The target is sterol 24-C-methyltransferase from Mucoromycotina.

Target sequence: MSIVNNNENSEEIKTMRKLHGDLVLEESGFFKKVTQKDSQLNKHTAEAYYKNWKDTDNLQDNEKDVEQRRHEAQNMTNSFYDLVTDFYEYGWGQSFHFAKLYKGDSFKENINRHEAYLALKLGLKKGMKVLDTGCGVGGPLREVVKASNGAHVTGINNNAYQLQRCEAYSFKYGLSNYTSFIKGDFTNMPIEDETFDSVFSVEATVHAPRLEQVYGEIYRVLKPGGKFACYEWCTTDIYDESDVSMKKIVHAIELGNSISKLYTTKQCIQALETVGFKVLEQGDMGEVDSATNPWYNTLKAPDGGFRGFLRSSIGRTYTNTLMTFLDKFGLVPSGVLETSQLLNAAADNLVAGGEMGIFTPMFFFLVEKPFTVAPTA

Starting binder: MEELHKLLMPMMKFFNEDEKEQLDKFMRRMNPKSDEEGLMALAQFMLGMIFGQLMGQPMDADDIYEIANQ

Structure prediction before any mutation:
Amino acid sequence: MSIVNNNENSEEIKTMRKLHGDLVLEESGFFKKVTQKDSQLNKHTAEAYYKNWKDTDNLQDNEKDVEQRRHEAQNMTNSFYDLVTDFYEYGWGQSFHFAKLYKGDSFKENINRHEAYLALKLGLKKGMKVLDTGCGVGGPLREVVKASNGAHVTGINNNAYQLQRCEAYSFKYGLSNYTSFIKGDFTNMPIEDETFDSVFSVEATVHAPRLEQVYGEIYRVLKPGGKFACYEWCTTDIYDESDVSMKKIVHAIELGNSISKLYTTKQCIQALETVGFKVLEQGDMGEVDSATNPWYNTLKAPDGGFRGFLRSSIGRTYTNTLMTFLDKFGLVPSGVLETSQLLNAAADNLVAGGEMGIFTPMFFFLVEKPFTVAPTA
Amino acid sequence: MEELHKLLMPMMKFFNEDEKEQLDKFMRRMNPKSDEEGLMALAQFMLGMIFGQLMGQPMDADDIYEIANQ
């Protein structure tokens, strides 16, 4: 029942300590955490990822190049999250995803509602066995435990540091009896057939080389009659692959977010049906109505105030100077400037995709694994 | 400390009224007991706003307070 502490992965743990510092609960303050990091390794990781980003202008969609990106997808995704997790915990807390933005609600309220909606749509009840595929540091998983009034949620994640954070958070919040964590590849899960009553995923399965692979594994581990609910990253019906300006934006989203190839919403549904799911509901939760603001508004600078100043050239100069000062005294991780440039570029392309209507991060679906029919063969 | 003060104080002029109110809420919850603690709390508030903006996760005073006191 201990925290995930497995000496069998000692080289991975050594690398994680160099990137993130020691995980010590009594020393949890941001400044202590960042002074334990290996600044050269963190900077090298950021530079390697940023170099790959700069090579995007020569990307091709031919079959060979897409397959190469699919083969590399998991390693690129892990490198990205190794790089950004500490910054995100400082600024974002424990849930790293978009949400439908209801007017009048705080961002945190919208995040929590978005997560609890999955528990509602899955009909989760106390004692059900639930899988979260791609659980991050467990924010959505913990909200689903609460919203279900005590379902047991297992999280699977291939990132060792994020799993250590998951265990620490479950212990901190008194949820250890309702959560379990598995290190694994969600396209080949170390989980027996027909184990779970339900599965959910929040913006994670898009990182699979092919959606059919991860959806096939989800189908396998679900009991007959079990349900899968998801928010998936997709291009929309508006996206036209022959339009060069649209194609460039979608390629930039793919590379900026470690995605080999985005599926359209129709291709996503076809993948689900191909693996055997019955589609119960689908819809783009990113569509705006009179009660909501666009999901990408949080990525845009407001027109004024300090937040608007931060986007100006003078503001970037002050921010760089502050980060350099804090780095000089060990108060922020090394590589923070390179990381901020990467995040700004990714944000710009997500905003462009959302404003054009060609991309959504929250294509929702609810699907069911049918009971096995005796049939015919 | 004197270098940090010289860096942070000019940035304060860009806060709008809503942001000043959030800063005031944050400082009341932090309840710093010295000028040095106050300056570090201000730096933490600004870092929270900077990273929240960069990552598309806007943060209010309560969000930043929770992170600063984890």

All the structures here come from modelling, and every effect on binding is predicted from them rather than measured.

## Trial 1: L4V, M11L and F14I

We begin with three swaps in the binder's first helix, L4V, M11L and F14I, and the predicted effect is negative. The shorter V4 loses the target's F325 and only grazes L326. L11 keeps target F306 and Y318 and adds F309. I14 still meets F309, but gives up both the packing and the backbone hydrogen bond that F14 had with F306. A looser fit against these aromatic rings may be the cost, though we can't blame any single swap. The starting design remains the running best.

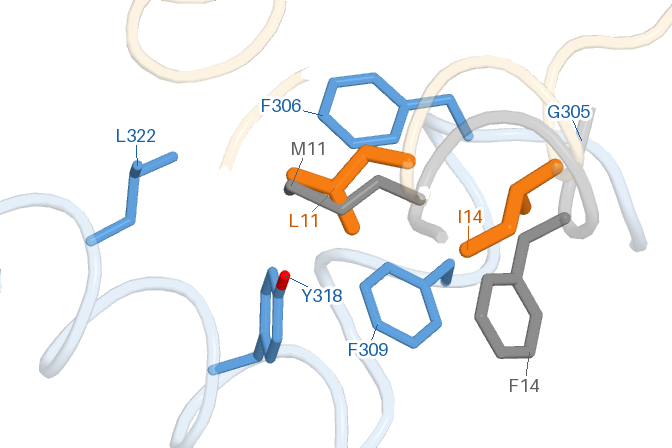
F14I and M11L near target F306, F309 and Y318, with old side chains in gray, new ones in orange and target residues in blue. In every panel, a dashed line is a polar contact in that particular model; the discussion ignores those that don't recur across predictions.

## Trial 2: Q70M

Q70M, at the binder's C-terminus, is predicted to be harmless. The glutamine only brushes target S28, Y169 and K172, and the methionine is just as loosely placed by E27, S28 and K172. There is probably too little contact for polarity to matter, and Q70 stays.

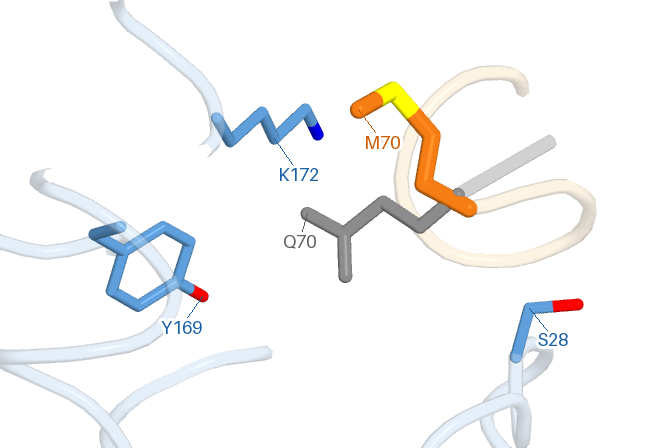
Q70M beside target S28, Y169 and K172.

## Trial 3: Q57M

With Q57M, in the loop after the binder's third helix, the modelled interaction holds steady. Methionine preserves the packing against target W92 and F107, but can't reproduce glutamine's hydrogen bond to the H97 backbone. That bond seems dispensable here, or perhaps small gains elsewhere offset it. We keep Q57.

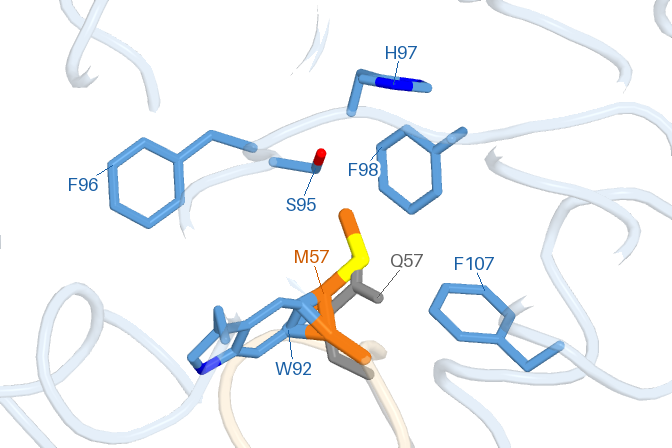
Q57M with target W92, H97 and F107.

## Trial 4: I67L

Now to the fourth helix, where the predicted effect of I67L is neutral. Both side chains rest on the target's Y90. They are hydrophobic and equal in size, so this ring apparently doesn't mind where the branch falls. The running best is unchanged.

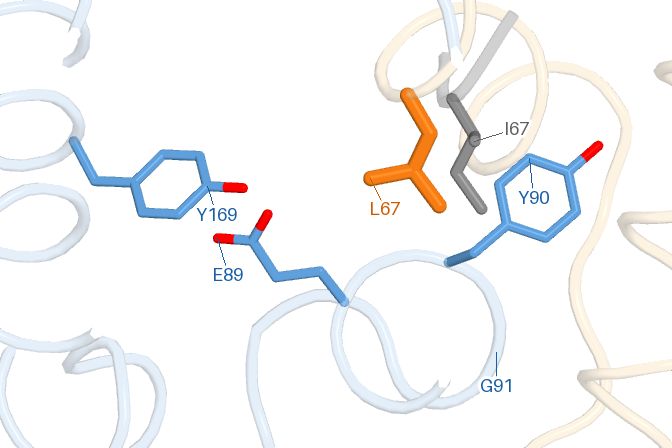
I67L next to target Y90.

## Trial 5: F51K

F51K puts a charge into the third helix, and it is predicted to be harmless. The phenylalanine lies against target F87, Y90 and M323. Lysine keeps only F87, but also hydrogen-bonds to its backbone. You might expect losing a ring among such neighbours to hurt. Lysine's long carbon chain and new bond may make up the difference, but with nothing gained overall, F51 stays.

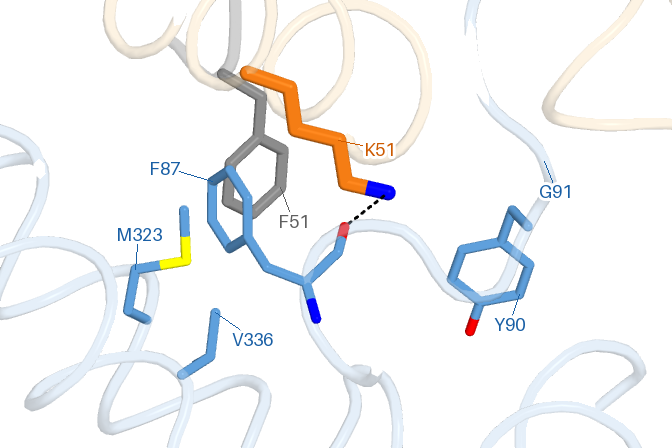
F51K among target F87, Y90 and M323.

## Trial 6: I67F

Back at binder position 67, I67F leaves the modelled interaction about where it was. The larger ring leaves the target's Y90 for F30 and W92, while binder M55 loses its backbone hydrogen bond to W92. This looks like an even exchange of aromatic partners. Isoleucine, leucine and phenylalanine all serve, and we continue with isoleucine.

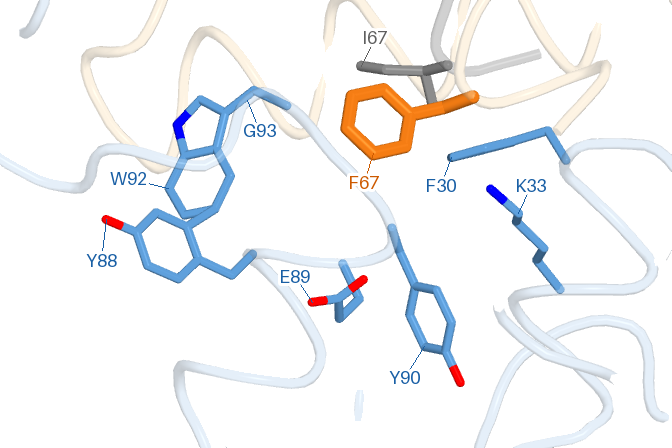
I67F with target F30, Y90 and W92.

## Trial 7: M40I, A43V and Y65L

Next come M40I and A43V in the third helix, with Y65L in the fourth. The modelled interaction gets stronger. Binder residue 40 meets target F31 before and after, and residue 65 has no lasting target contact either way. The visible change is at 43, where alanine falls short of the target and valine reaches L326. Binder M11 also picks up target F309. Extra hydrophobic packing is a plausible reason, but the credit belongs to the set, and all three swaps enter the running best.

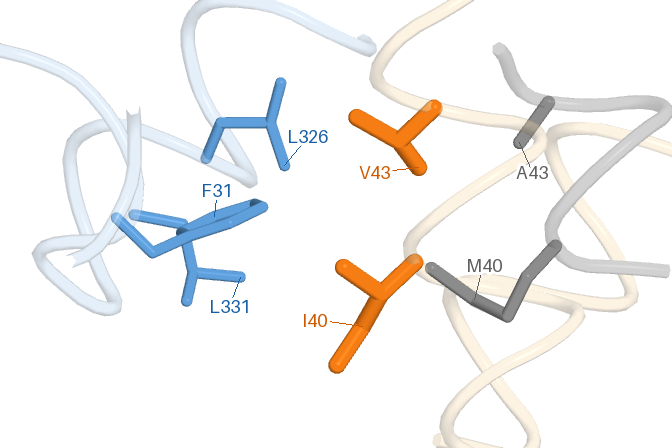
A43V and M40I near target F31, L326 and L331.

## Trial 8: L39V, I40V and A68E

L39V and I40V in the third helix, together with A68E in the fourth, are predicted to be harmful. Binder residue 39 stays clear of the target, and V40 still touches target F31. E68 retains alanine's backbone hydrogen bond with target G29, packs against G29 and F30, and bonds to the F30 backbone. Meanwhile, binder E66 loses its salt bridge to target K172. That loss could outweigh the new contacts, or the two valines could support their helix less well. We can't separate these possibilities, and none of the swaps is kept.

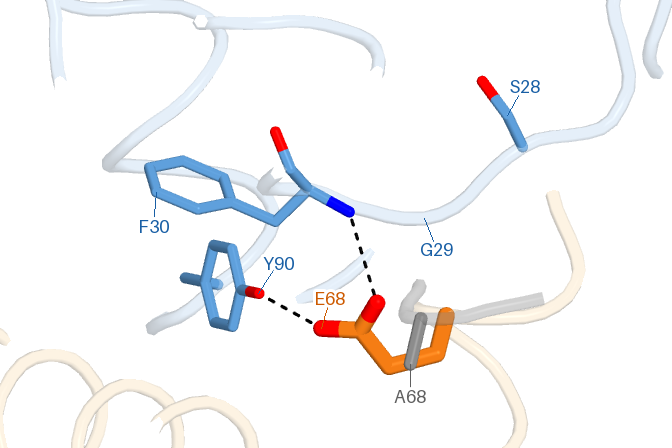
A68E alongside target G29 and F30.

## Trial 9: L54Q

For L54Q, near the end of the third helix, the predicted effect is positive. Leucine simply leans on the target's S340. Glutamine hydrogen-bonds to the side chain and backbone of S340 and to N344, and packs against those residues and L343. Serine and asparagine offer polar partners that leucine cannot use, so an amide is probably the better match.

The binder also shifts on the target: its I40 and Q44 leave target F31, and its V43 leaves L326. Even so, Q54 joins the running best.

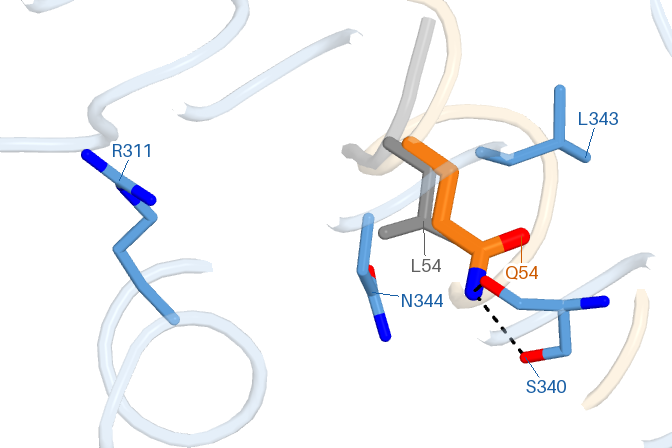
L54Q with target S340, L343 and N344.

## Trial 10: P10D

P10D, in the first helix, is predicted to be helpful. Proline and aspartate both sit against target Y318, with no new hydrogen bond or salt bridge. Elsewhere, binder V43 regains target L326, while binder M11 loses target F309 and binder F14 stops packing against F306. These contacts don't clearly explain the gain. Proline lacks the backbone NH that a helix needs, so removing it may let this helix settle better. We carry D10 forward.

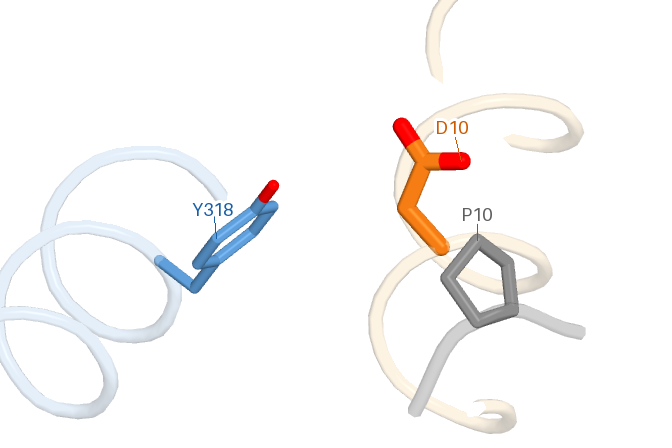
P10D against target Y318.

## Trial 11: E19D

In the second helix, E19D makes no real difference to the modelled interaction. Glutamate touches target G305 and F306 and hydrogen-bonds to the backbones of F306 and R307. The shorter aspartate reaches only F306, keeping both the packing and the bond there. That seems to be enough, but it brings no advantage, so E19 remains.

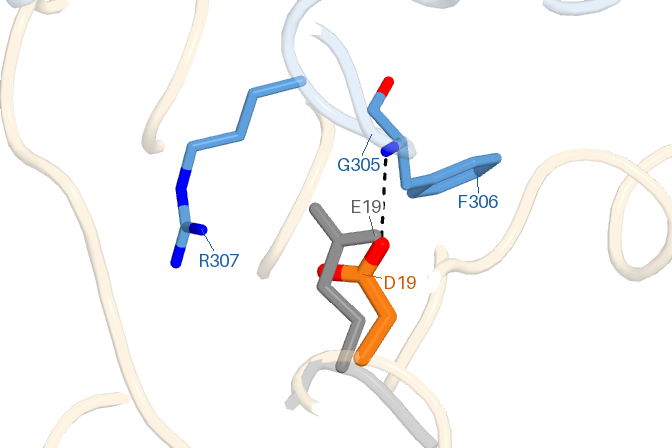
E19D by target G305, F306 and R307.

## Trial 12: D10V

We return to the first helix with D10V, and the predicted effect is neutral. Valine rests on target Y318 just as aspartate does. If an acidic and a hydrophobic side chain do equally well, the earlier gain probably came from removing proline rather than adding charge. The running best keeps D10.

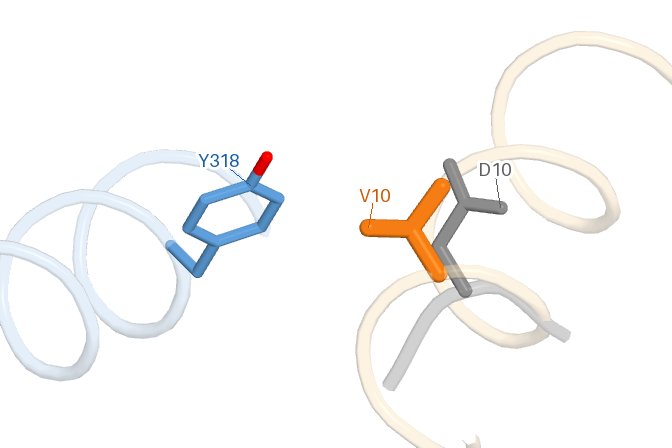
D10V beside target Y318.

## Trial 13: R28K

R28K, in the second helix, is predicted to be harmless. Neither side chain holds a lasting contact with the target, and the positive charge is preserved, so there is little reason to expect a change. We stay with arginine.

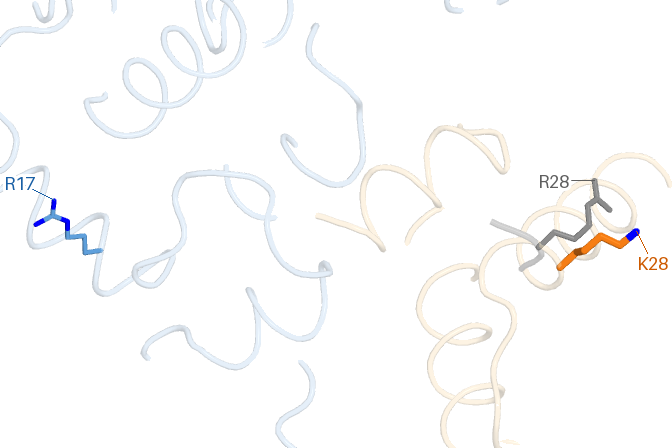
R28K with the target's R17.

## Trial 14: N69L

With N69L, in the binder's tail, the modelled interaction gets neither stronger nor weaker. Asparagine just skims target E27, and leucine finds no regular partner at all. Like position 70, this one seems to contribute little, and N69 stays.

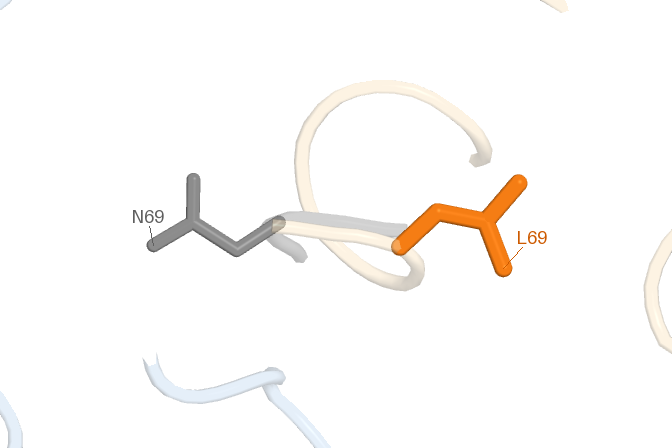
N69L, with the old binder laid onto the new pose and no target residue near enough to draw.

## Trial 15: I40V, I50L and Q57E

Here we combine I40V and I50L in the third helix with Q57E in the loop after it, and the modelled interaction gets much weaker. Binder residue 40 is off the target before and after. L50 keeps target L310 and T319 but loses M323. E57 keeps target F107 but loses F96 and the hydrogen bond to the H97 backbone. Nearby, binder Q53 loses its bond to the target's L299 backbone, binder G56 its bond to T298, and binder P58 its packing against F107.

Unlike glutamine, a charged glutamate can't donate a side-chain hydrogen bond. But methionine also gave up the H97 bond, in an earlier design and without a predicted penalty, so that loss alone is an unlikely explanation. Putting a charge among aromatic rings, or reshaping residue 50, may unsettle the whole stretch. No swap is tested alone here, and we keep none.

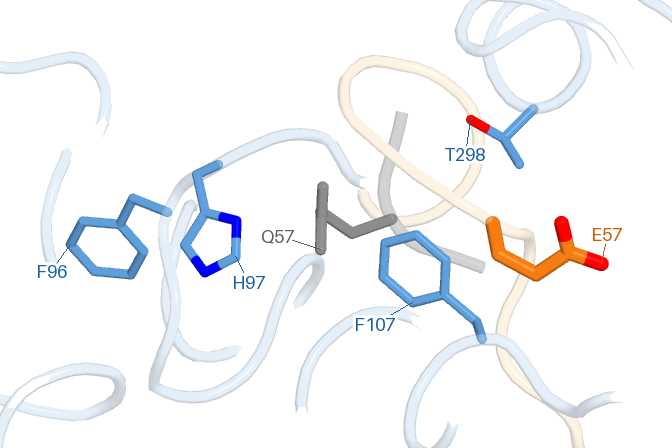
Q57E with target F96, H97, F107 and T298.

## What this target wants

The best design overall comes from trial 10. It carries P10D, M40I, A43V, L54Q and Y65L, and its modelled interaction is much stronger than the starting design's, with a confidently predicted interface.

Final binder: MEELHKLLMDMMKFFNEDEKEQLDKFMRRMNPKSDEEGLIALVQFMLGMIFGQQMGQPMDADDILEIANQ

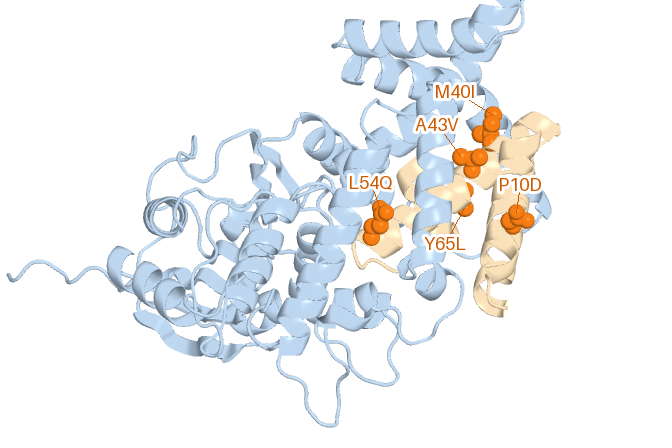
The whole final complex, with the target in pale blue, the binder in pale orange and side chains that differ from the start as orange spheres.

The predictions favor a broad hydrophobic face. In the binder's first helix, L4, L7, L8, M11 and F14 cover target F306, F309, Y318, L322 and F325. In its third, V43, M46, L47, M49, I50 and F51 meet target F87, Y88, F306, L310, M323 and L326. Many of these positions were never varied, so their importance is inferred from contacts.

Beside that face, the predictions favor well-placed polar groups, most clearly glutamine at binder position 54, facing target S340 and N344. Binder Q53, G56 and Q57 hydrogen-bond to target L299, T298 and H97, respectively. An acid at binder position 19, long or short, meets the target's F306 backbone, while binder D60 and D63 pair with target K108, and binder E66 with target K172.

There is room to vary. Binder position 67 accepts several hydrophobic side chains, 51 tolerates lysine and 57 methionine, and the swaps at 28, 69 and 70 make little predicted difference.

What the predictions disfavor is proline at binder position 10, where aspartate and valine both serve, and leucine at the polar site facing 54. They also argue against trimming binder residues 4, 11 and 14 together, and against combining I40V with L39V and A68E or, above all, with I50L and Q57E. Those warnings apply to the combinations, since none of their swaps was tried alone.